# Side-chain changes in a minibinder against RecR

The target is the bacterial recombination protein RecR.

Target sequence: MCNILTHEDPCALCADPRRQDDLLCVVEESLDVGAIERTTRYPGRYHVLGHVLSPLDGIGPDELNLAQLLTRVKEGTIREVIVATNPTVEGEATAAYIARLLKPLNVIVSRIATGLPVGGDLEYADEVTMARSLEGRREL

Starting minibinder sequence: NHRVIKFLEKFLEKLLKSLKKIKKDSIKTITILTEIMFNALVLVTKILKKYNISKKTRRKILDKYWYLYFKIIQ

Modelled complex:
Amino acid sequence: MCNILTHEDPCALCADPRRQDDLLCVVEESLDVGAIERTTRYPGRYHVLGHVLSPLDGIGPDELNLAQLLTRVKEGTIREVIVATNPTVEGEATAAYIARLLKPLNVIVSRIATGLPVGGDLEYADEVTMARSLEGRREL
Amino acid sequence: NHRVIKFLEKFLEKLLKSLKKIKKDSIKTITILTEIMFNALVLVTKILKKYNISKKTRRKILDKYWYLYFKIIQ
Repeated sequence: MCNILTHEDPCALCADPRRQDDLLCVVEESLDVGAIERTTRYPGRYHVLGHVLSPLDGIGPDELNLAQLLTRVKEGTIREVIVATNPTVEGEATAAYIARLLKPLNVIVSRIATGLPVGGDLEYADEVTMARSLEGRREL
Repeated sequence: NHRVIKFLEKFLEKLLKSLKKIKKDSIKTITILTEIMFNALVLVTKILKKYNISKKTRRKILDKYWYLYFKIIQ
């Protein structure tokens, strides 16, 4: 169901009854699941795409795991899909495509935020990261 | 070189214009339009490579038009 390929049992995350069934995090690769799990802050379940849209690599819509994603959203109790593809042109394109496909399915689609690393100095942030941090500013 | 890039960019701009006019009222339609744009970008990549356009420049062109496409279907 989650499409995780690990040497550990991927069904352990799917079988955990404490996981929220209404929250789904879409990631590029199985290793990204580990990165999110290490935060200990994500209570939902996962969908692993395996790829991102990439004309350079010949990876189009048919190569993504979207049929399974759409089925999970249509048949399930999912209320929010968090798209956690990398903040690259391909990752953003893939996120936009997923959001557009899910739009008619009465589900919140959200995008993982980017910003300054915790504990970091402004001086060391690169130009793109700084721009994204300012765009993502919020009122206090 | 510049002539083939200009020609292919004009082709992509016309394609985007045409795709913008199509009603986007179903998942099936969005999937088909994305396949069309994807296949066009694959073709453009092959032509640019045939004319010895650098990988860096090919990437720049693809990223530009892929971004523009997703703005249209948003």

All structures and binding outcomes here are computational estimates from predicted interfaces, and none has been measured.

## Binder helix 3 and the C-terminus

The first variant carries L62F in helix 3 of the binder, and it ranks worse than the starting design. The original leucine rests against target L56, whereas the phenylalanine variant cannot be placed on the target with confidence. The ring may be too bulky for this spot, but there are no reliable new contacts to check that against. The starting design remains the running best.

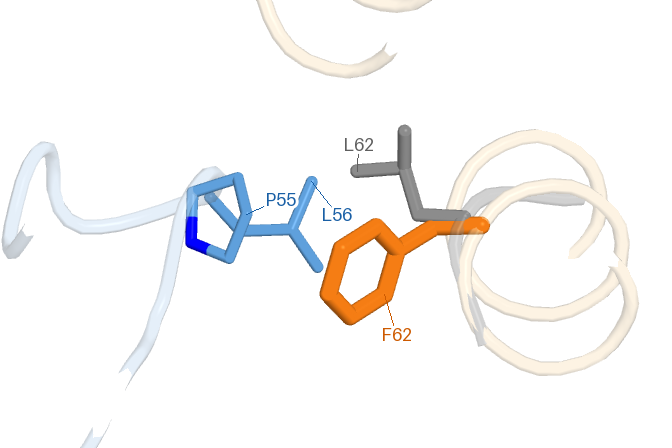
L62F beside target P55 and L56, with the old side chain in gray, the new one in orange and target residues in blue. Here and below, any dashes link polar atoms that lie close in one sampled model; the discussion ignores those that don't recur across predictions.

Q74S, at the binder's C-terminus, leaves predicted affinity about the same. Glutamine only grazes target R100, and the shorter serine stays in similarly faint contact with R100 and K103. Neither side chain appears to contribute much, and the change is not kept.

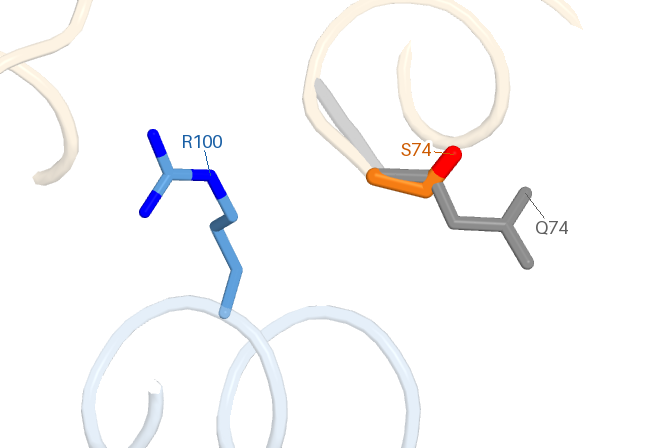
Q74S at the end of the binder chain, shown with target R100.

With R59K in helix 3, predicted affinity increases. Like the arginine before it, lysine lies against target L56 and forms a salt bridge with target E90. The difference appears a turn away, where binder K55 now also meets L56. Lysine's smaller charged tip may let this end of the helix settle more closely while preserving the charge pair. This variant becomes the running best.

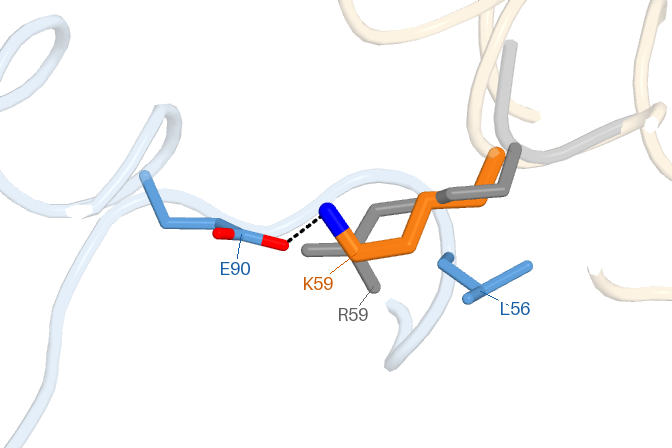
R59K with target L56 and E90.

F70L, farther along helix 3, is predicted to diminish binding. The phenylalanine ring spans a hydrophobic patch made of target L53, A93, A96 and Y97, of which leucine retains only A93. Nonpolar character alone seems insufficient here, since it probably takes a broad side chain to cover the small alanines and reach their larger neighbours. The binder keeps F70.

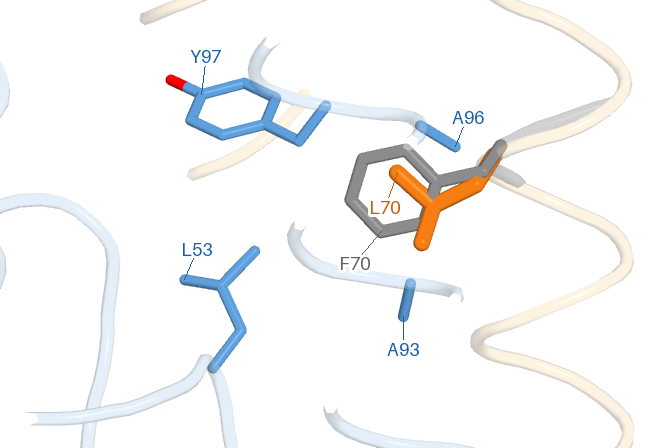
F70L among target L53, A93, A96 and Y97.

Placing an acid at the C-terminus with Q74D makes no clear difference to the ranking. Aspartate could in principle pair with target R100 or K103, but it merely brushes them, as glutamine does in the running best. A chain end may be too mobile to hold such a pair. Q74 stays.

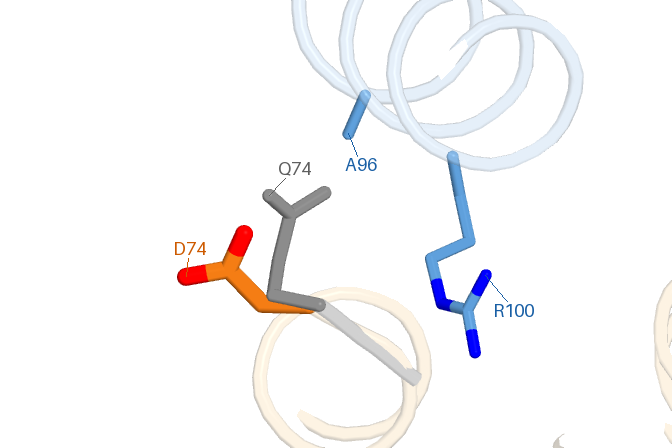
Q74D near target A96 and R100.

## Along binder helix 2

The T34Y variant ranks far worse than the running best. The compact threonine sits against target P61 and Y97, and with tyrosine in its place the prediction yields no dependable arrangement of the complex. A likely reading is that the two proteins approach too closely here to admit a large ring. The change is dropped.

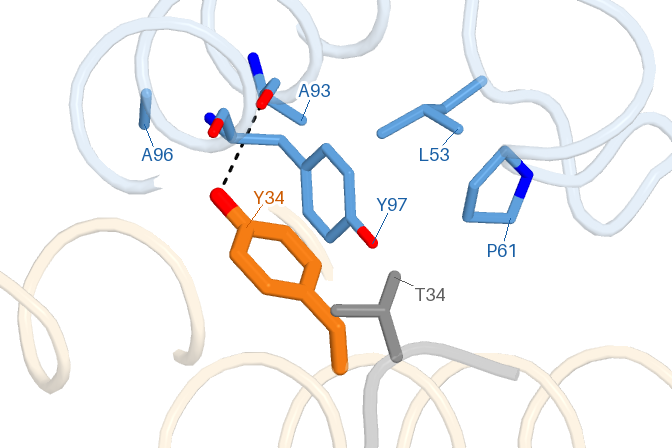
T34Y with target L53, P61, A93, A96 and Y97.

Predicted affinity decreases with F38H. Phenylalanine lies across target P55, G58, I59, G60 and P61, and histidine covers the same stretch. Elsewhere, binder T31 gains a hydrogen bond to target Y97, while binder K55 loses target L56 and binder L62 loses target P55. The smaller, more polar ring may be a poorer match for this surface rich in proline and glycine, and the loosening along helix 3 may add to the cost. F38 is retained.

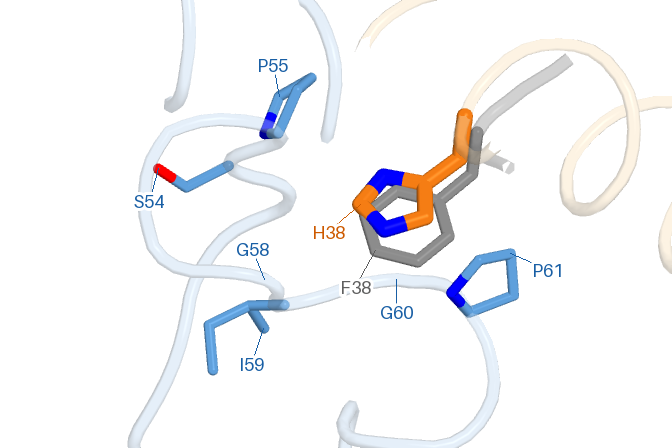
F38H against target S54, P55 and the stretch from G58 to P61.

T31I is predicted to boost binding. Threonine only skims target Y97 and L101, whereas isoleucine makes firm contact with L101. Both side chains branch at the beta carbon, but isoleucine is longer and has no hydroxyl, which plausibly suits a leucine partner better. The change joins R59K in the running best.

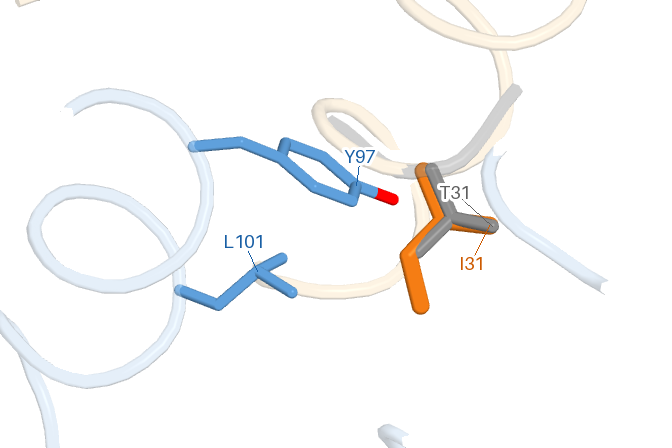
T31I next to target Y97 and L101.

At the neighbouring position, I30Q brings a large decrease in predicted affinity. Isoleucine nestles against target Y97, R100 and L101. Glutamine keeps R100 and hydrogen-bonds to it, but gives up Y97 and L101. Contacts also shift elsewhere: binder K24 loses its backbone hydrogen bond to target R100, binder I27 trades target L105 for K103, and binder T34 leaves target P61. New contacts from binder I31 to target Y97 and from binder W66 to target V89 evidently do not compensate. I30 seems to be a hydrophobic anchor that helps seat the helix, and it stays.

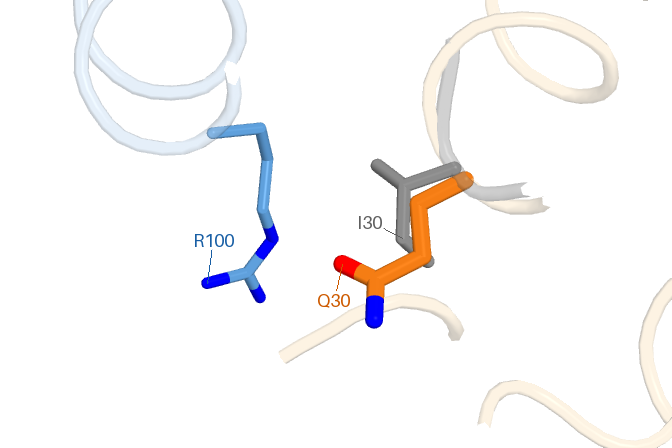
I30Q beside target R100, with the old binder laid onto the new pose.

The variant with T45N is predicted to bind better. Threonine and asparagine both make only glancing contact with target P55 and L56, so the contacts do not explain the gain. The running best now carries T45N along with R59K and T31I.

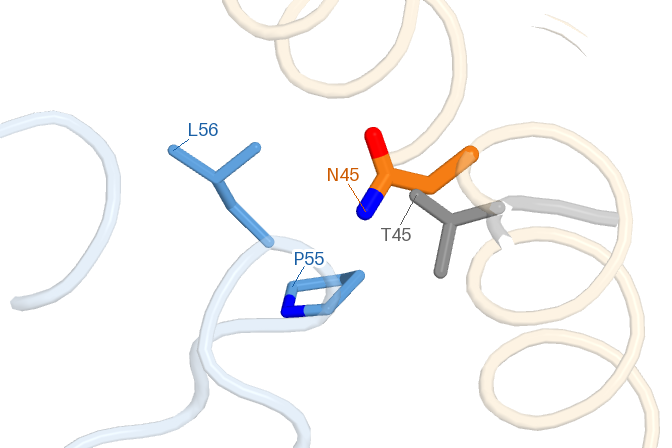
T45N near target P55 and L56.

## The target-facing side of binder helix 3

Y67L is predicted to be advantageous. Tyrosine has no consistent contact with the target, while leucine settles against target V89. Over on helix 2, binder E35 also gains a hydrogen bond to the backbone of target D62. A compact aliphatic side chain probably fits beside the valine more easily than the long phenol does. The change is carried into the running best.

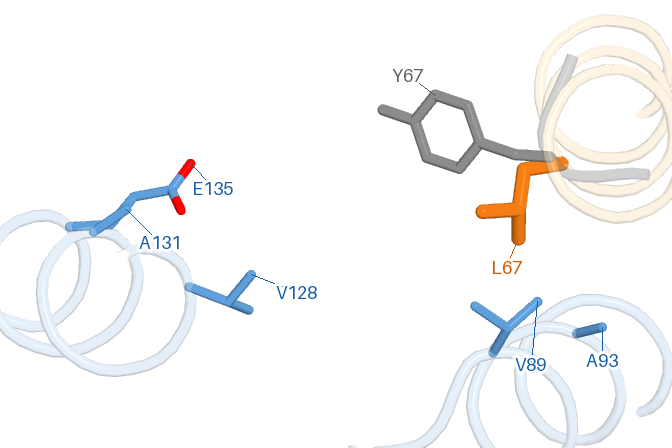
Y67L with target V89, A93, V128, A131 and E135.

L62K is predicted to be severely damaging. In the running best, this leucine touches both P55 and L56 of the target, and lysine holds on to L56 alone. Beyond the lost proline contact, bringing a charged amine into a nonpolar site probably carries a cost in shedding water. No salt bridge forms to offset it, and the change is discarded.

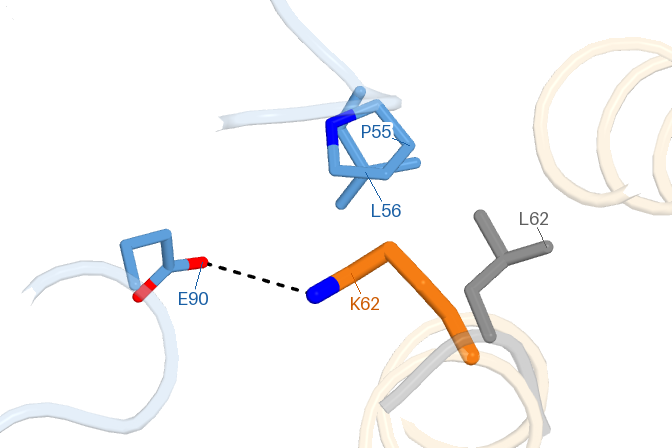
L62K with target P55, L56 and E90.

L62F, now made on the current running best, again ranks worse. This time the contacts can be read: phenylalanine keeps target L56 and loses P55, just as lysine does. The smaller penalty may reflect the ring's hydrophobicity, while its flat, rigid shape seems to fit less well than branched leucine. The binder keeps L62.

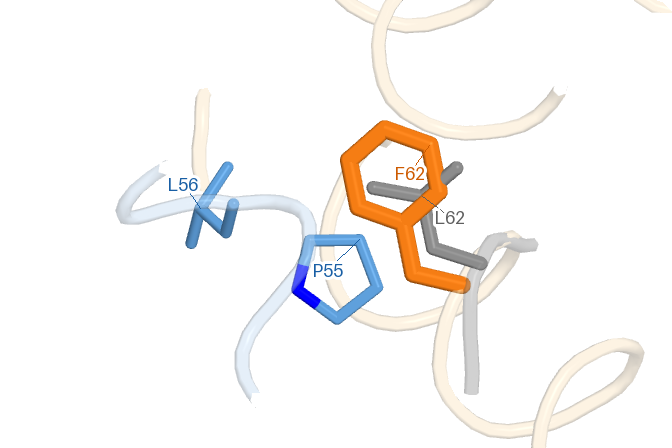
L62F alongside target P55 and L56.

Predicted affinity falls steeply with F70N. Asparagine still reaches target A93 and A96 but loses L53 and Y97, and the hydrogen bond from binder E35 to the backbone of target D62 disappears. The drop is larger than for F70L, although the two are made on different backgrounds. Together they suggest that this patch rewards both size and hydrophobicity, and a small amide offers neither. F70 remains.

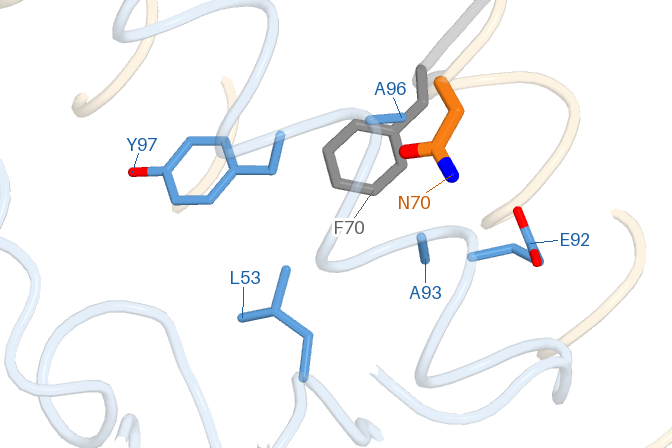
F70N among target L53, E92, A93, A96 and Y97.

The W66A variant is predicted to bind worse. Tryptophan leans on target L53 and P55, whereas alanine maintains no contact with the target. Its methyl group is presumably too short to bridge the space that the indole fills, leaving that nonpolar surface less covered. The change is not adopted.

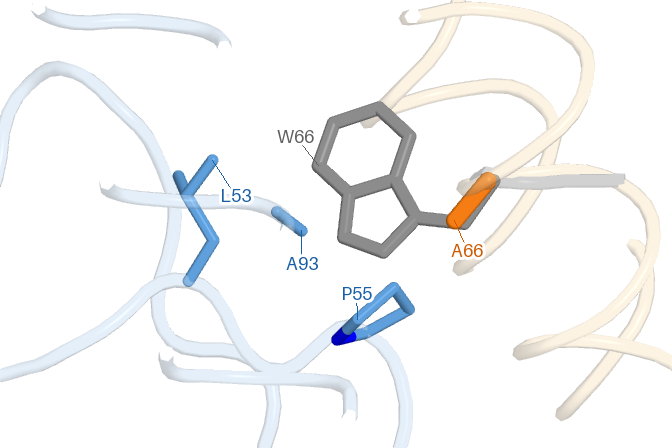
W66A with target L53, P55 and A93.

## Across both interface helices

E35K, a charge reversal on helix 2, is predicted to be tolerated, with no clear gain. Glutamate touches target P61 and hydrogen-bonds to the backbone of D62, despite lying near that residue's negative charge. Lysine keeps P61 and forms a salt bridge with D62, and binder I31 regains a firm contact with target L101 that has faded in the running best. The salt bridge may simply make up for the lost hydrogen bond, as charge pairs open to water often add little. The running best keeps E35.

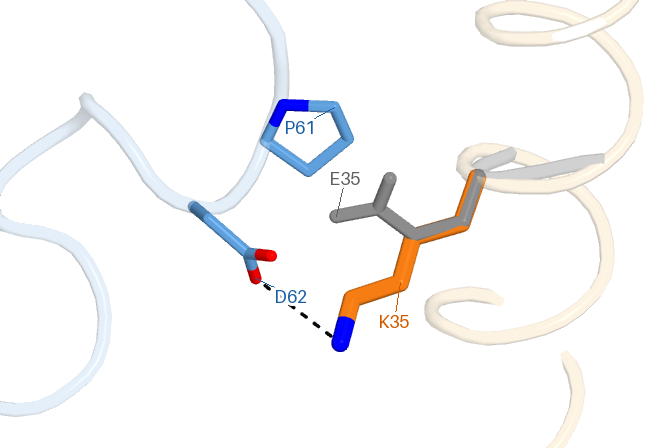
E35K beside target P61 and D62.

F38Y ranks about level with the running best. Tyrosine preserves the ring's contacts with target P55 and G58 through P61, and adds hydrogen bonds to the backbone of G58 and I59. Those bonds may only replace ones that the same groups would otherwise make with water. Set beside F38H, this suggests that the six-membered aromatic ring is what matters most. F38 stays.

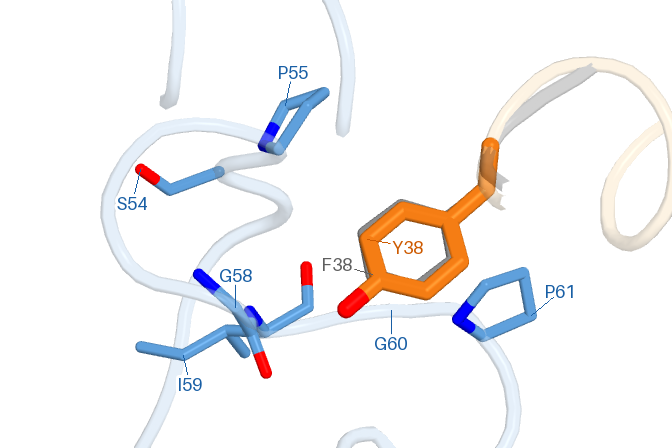
F38Y against target S54, P55, G58, I59, G60 and P61.

On helix 3, K59F is predicted to diminish binding. Phenylalanine still meets target L56 but cannot reproduce lysine's salt bridge to target E90. Target P55 meanwhile gains a contact with binder V42 and loses the one with binder L62. The missing charge pair is the likeliest cause, though the altered packing may contribute. K59 is retained.

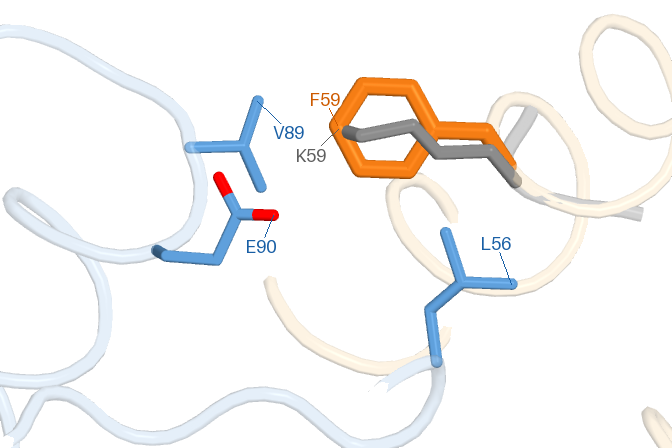
K59F with target L56, V89 and E90.

Predicted affinity is essentially unchanged by I31M on helix 2. Isoleucine in the running best only brushes target Y97 and L101, and the longer, more flexible methionine does the same. Either nonpolar side chain seems acceptable at this lightly engaged position, and I31 stays.

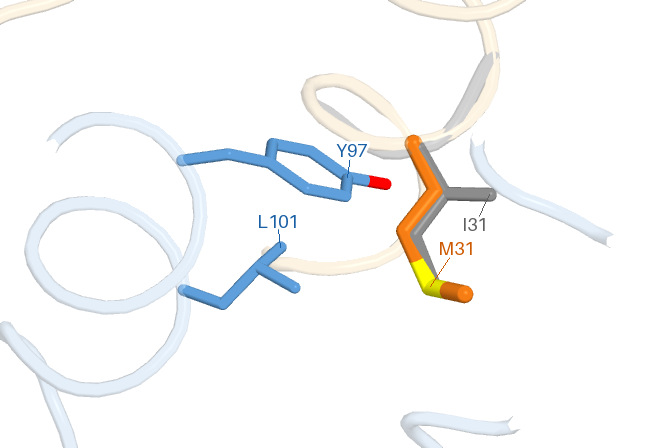
I31M next to target Y97 and L101.

## The whole interface

The best design overall combines T31I, T45N, R59K and Y67L. It ranks far better than the starting design, and its interface is predicted with confidence.

Final sequence: NHRVIKFLEKFLEKLLKSLKKIKKDSIKTIIILTEIMFNALVLVNKILKKYNISKKTRKKILDKYWLLYFKIIQ

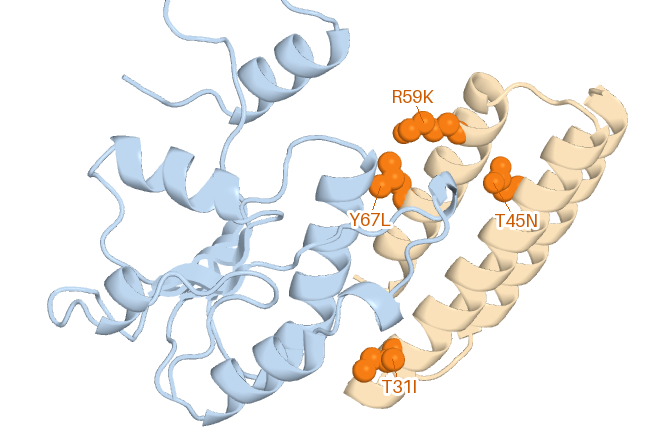
The final complex, with RecR in pale blue, the binder in pale orange and the side chains that differ from the start as orange spheres.

Against RecR, the predictions favor a largely hydrophobic face built from binder helices 2 and 3, with large aromatic side chains covering its broad patches. Binder position 38 takes phenylalanine or tyrosine over target P55 and G58 through P61. Binder W66 covers target L53 and P55, and binder F70 spans target L53, A93, A96 and Y97.

Around these rings, the favored side chains are more compact. The binder does best with isoleucine at 30 against target Y97, R100 and L101, leucine at 62 against target P55 and L56, and leucine at 67 against target V89. A small residue such as threonine suits binder position 34, and isoleucine or methionine suits 31. Binder position 59 favors a positive charge facing target E90, with lysine ranking above arginine. Asparagine is preferred to threonine at binder position 45, for reasons the contacts leave open.

The predictions argue against smaller or strongly polar replacements for the binder's hydrophobic anchors, against aromatic rings at 34, 59 or 62, and especially against lysine at 62. Extra polar contacts do not guarantee better predicted binding: a salt bridge from binder position 35 and hydrogen bonds from 38 bring no clear gain, and the hydrogen bond from glutamine at 30 comes with lost nonpolar contacts and a far worse ranking.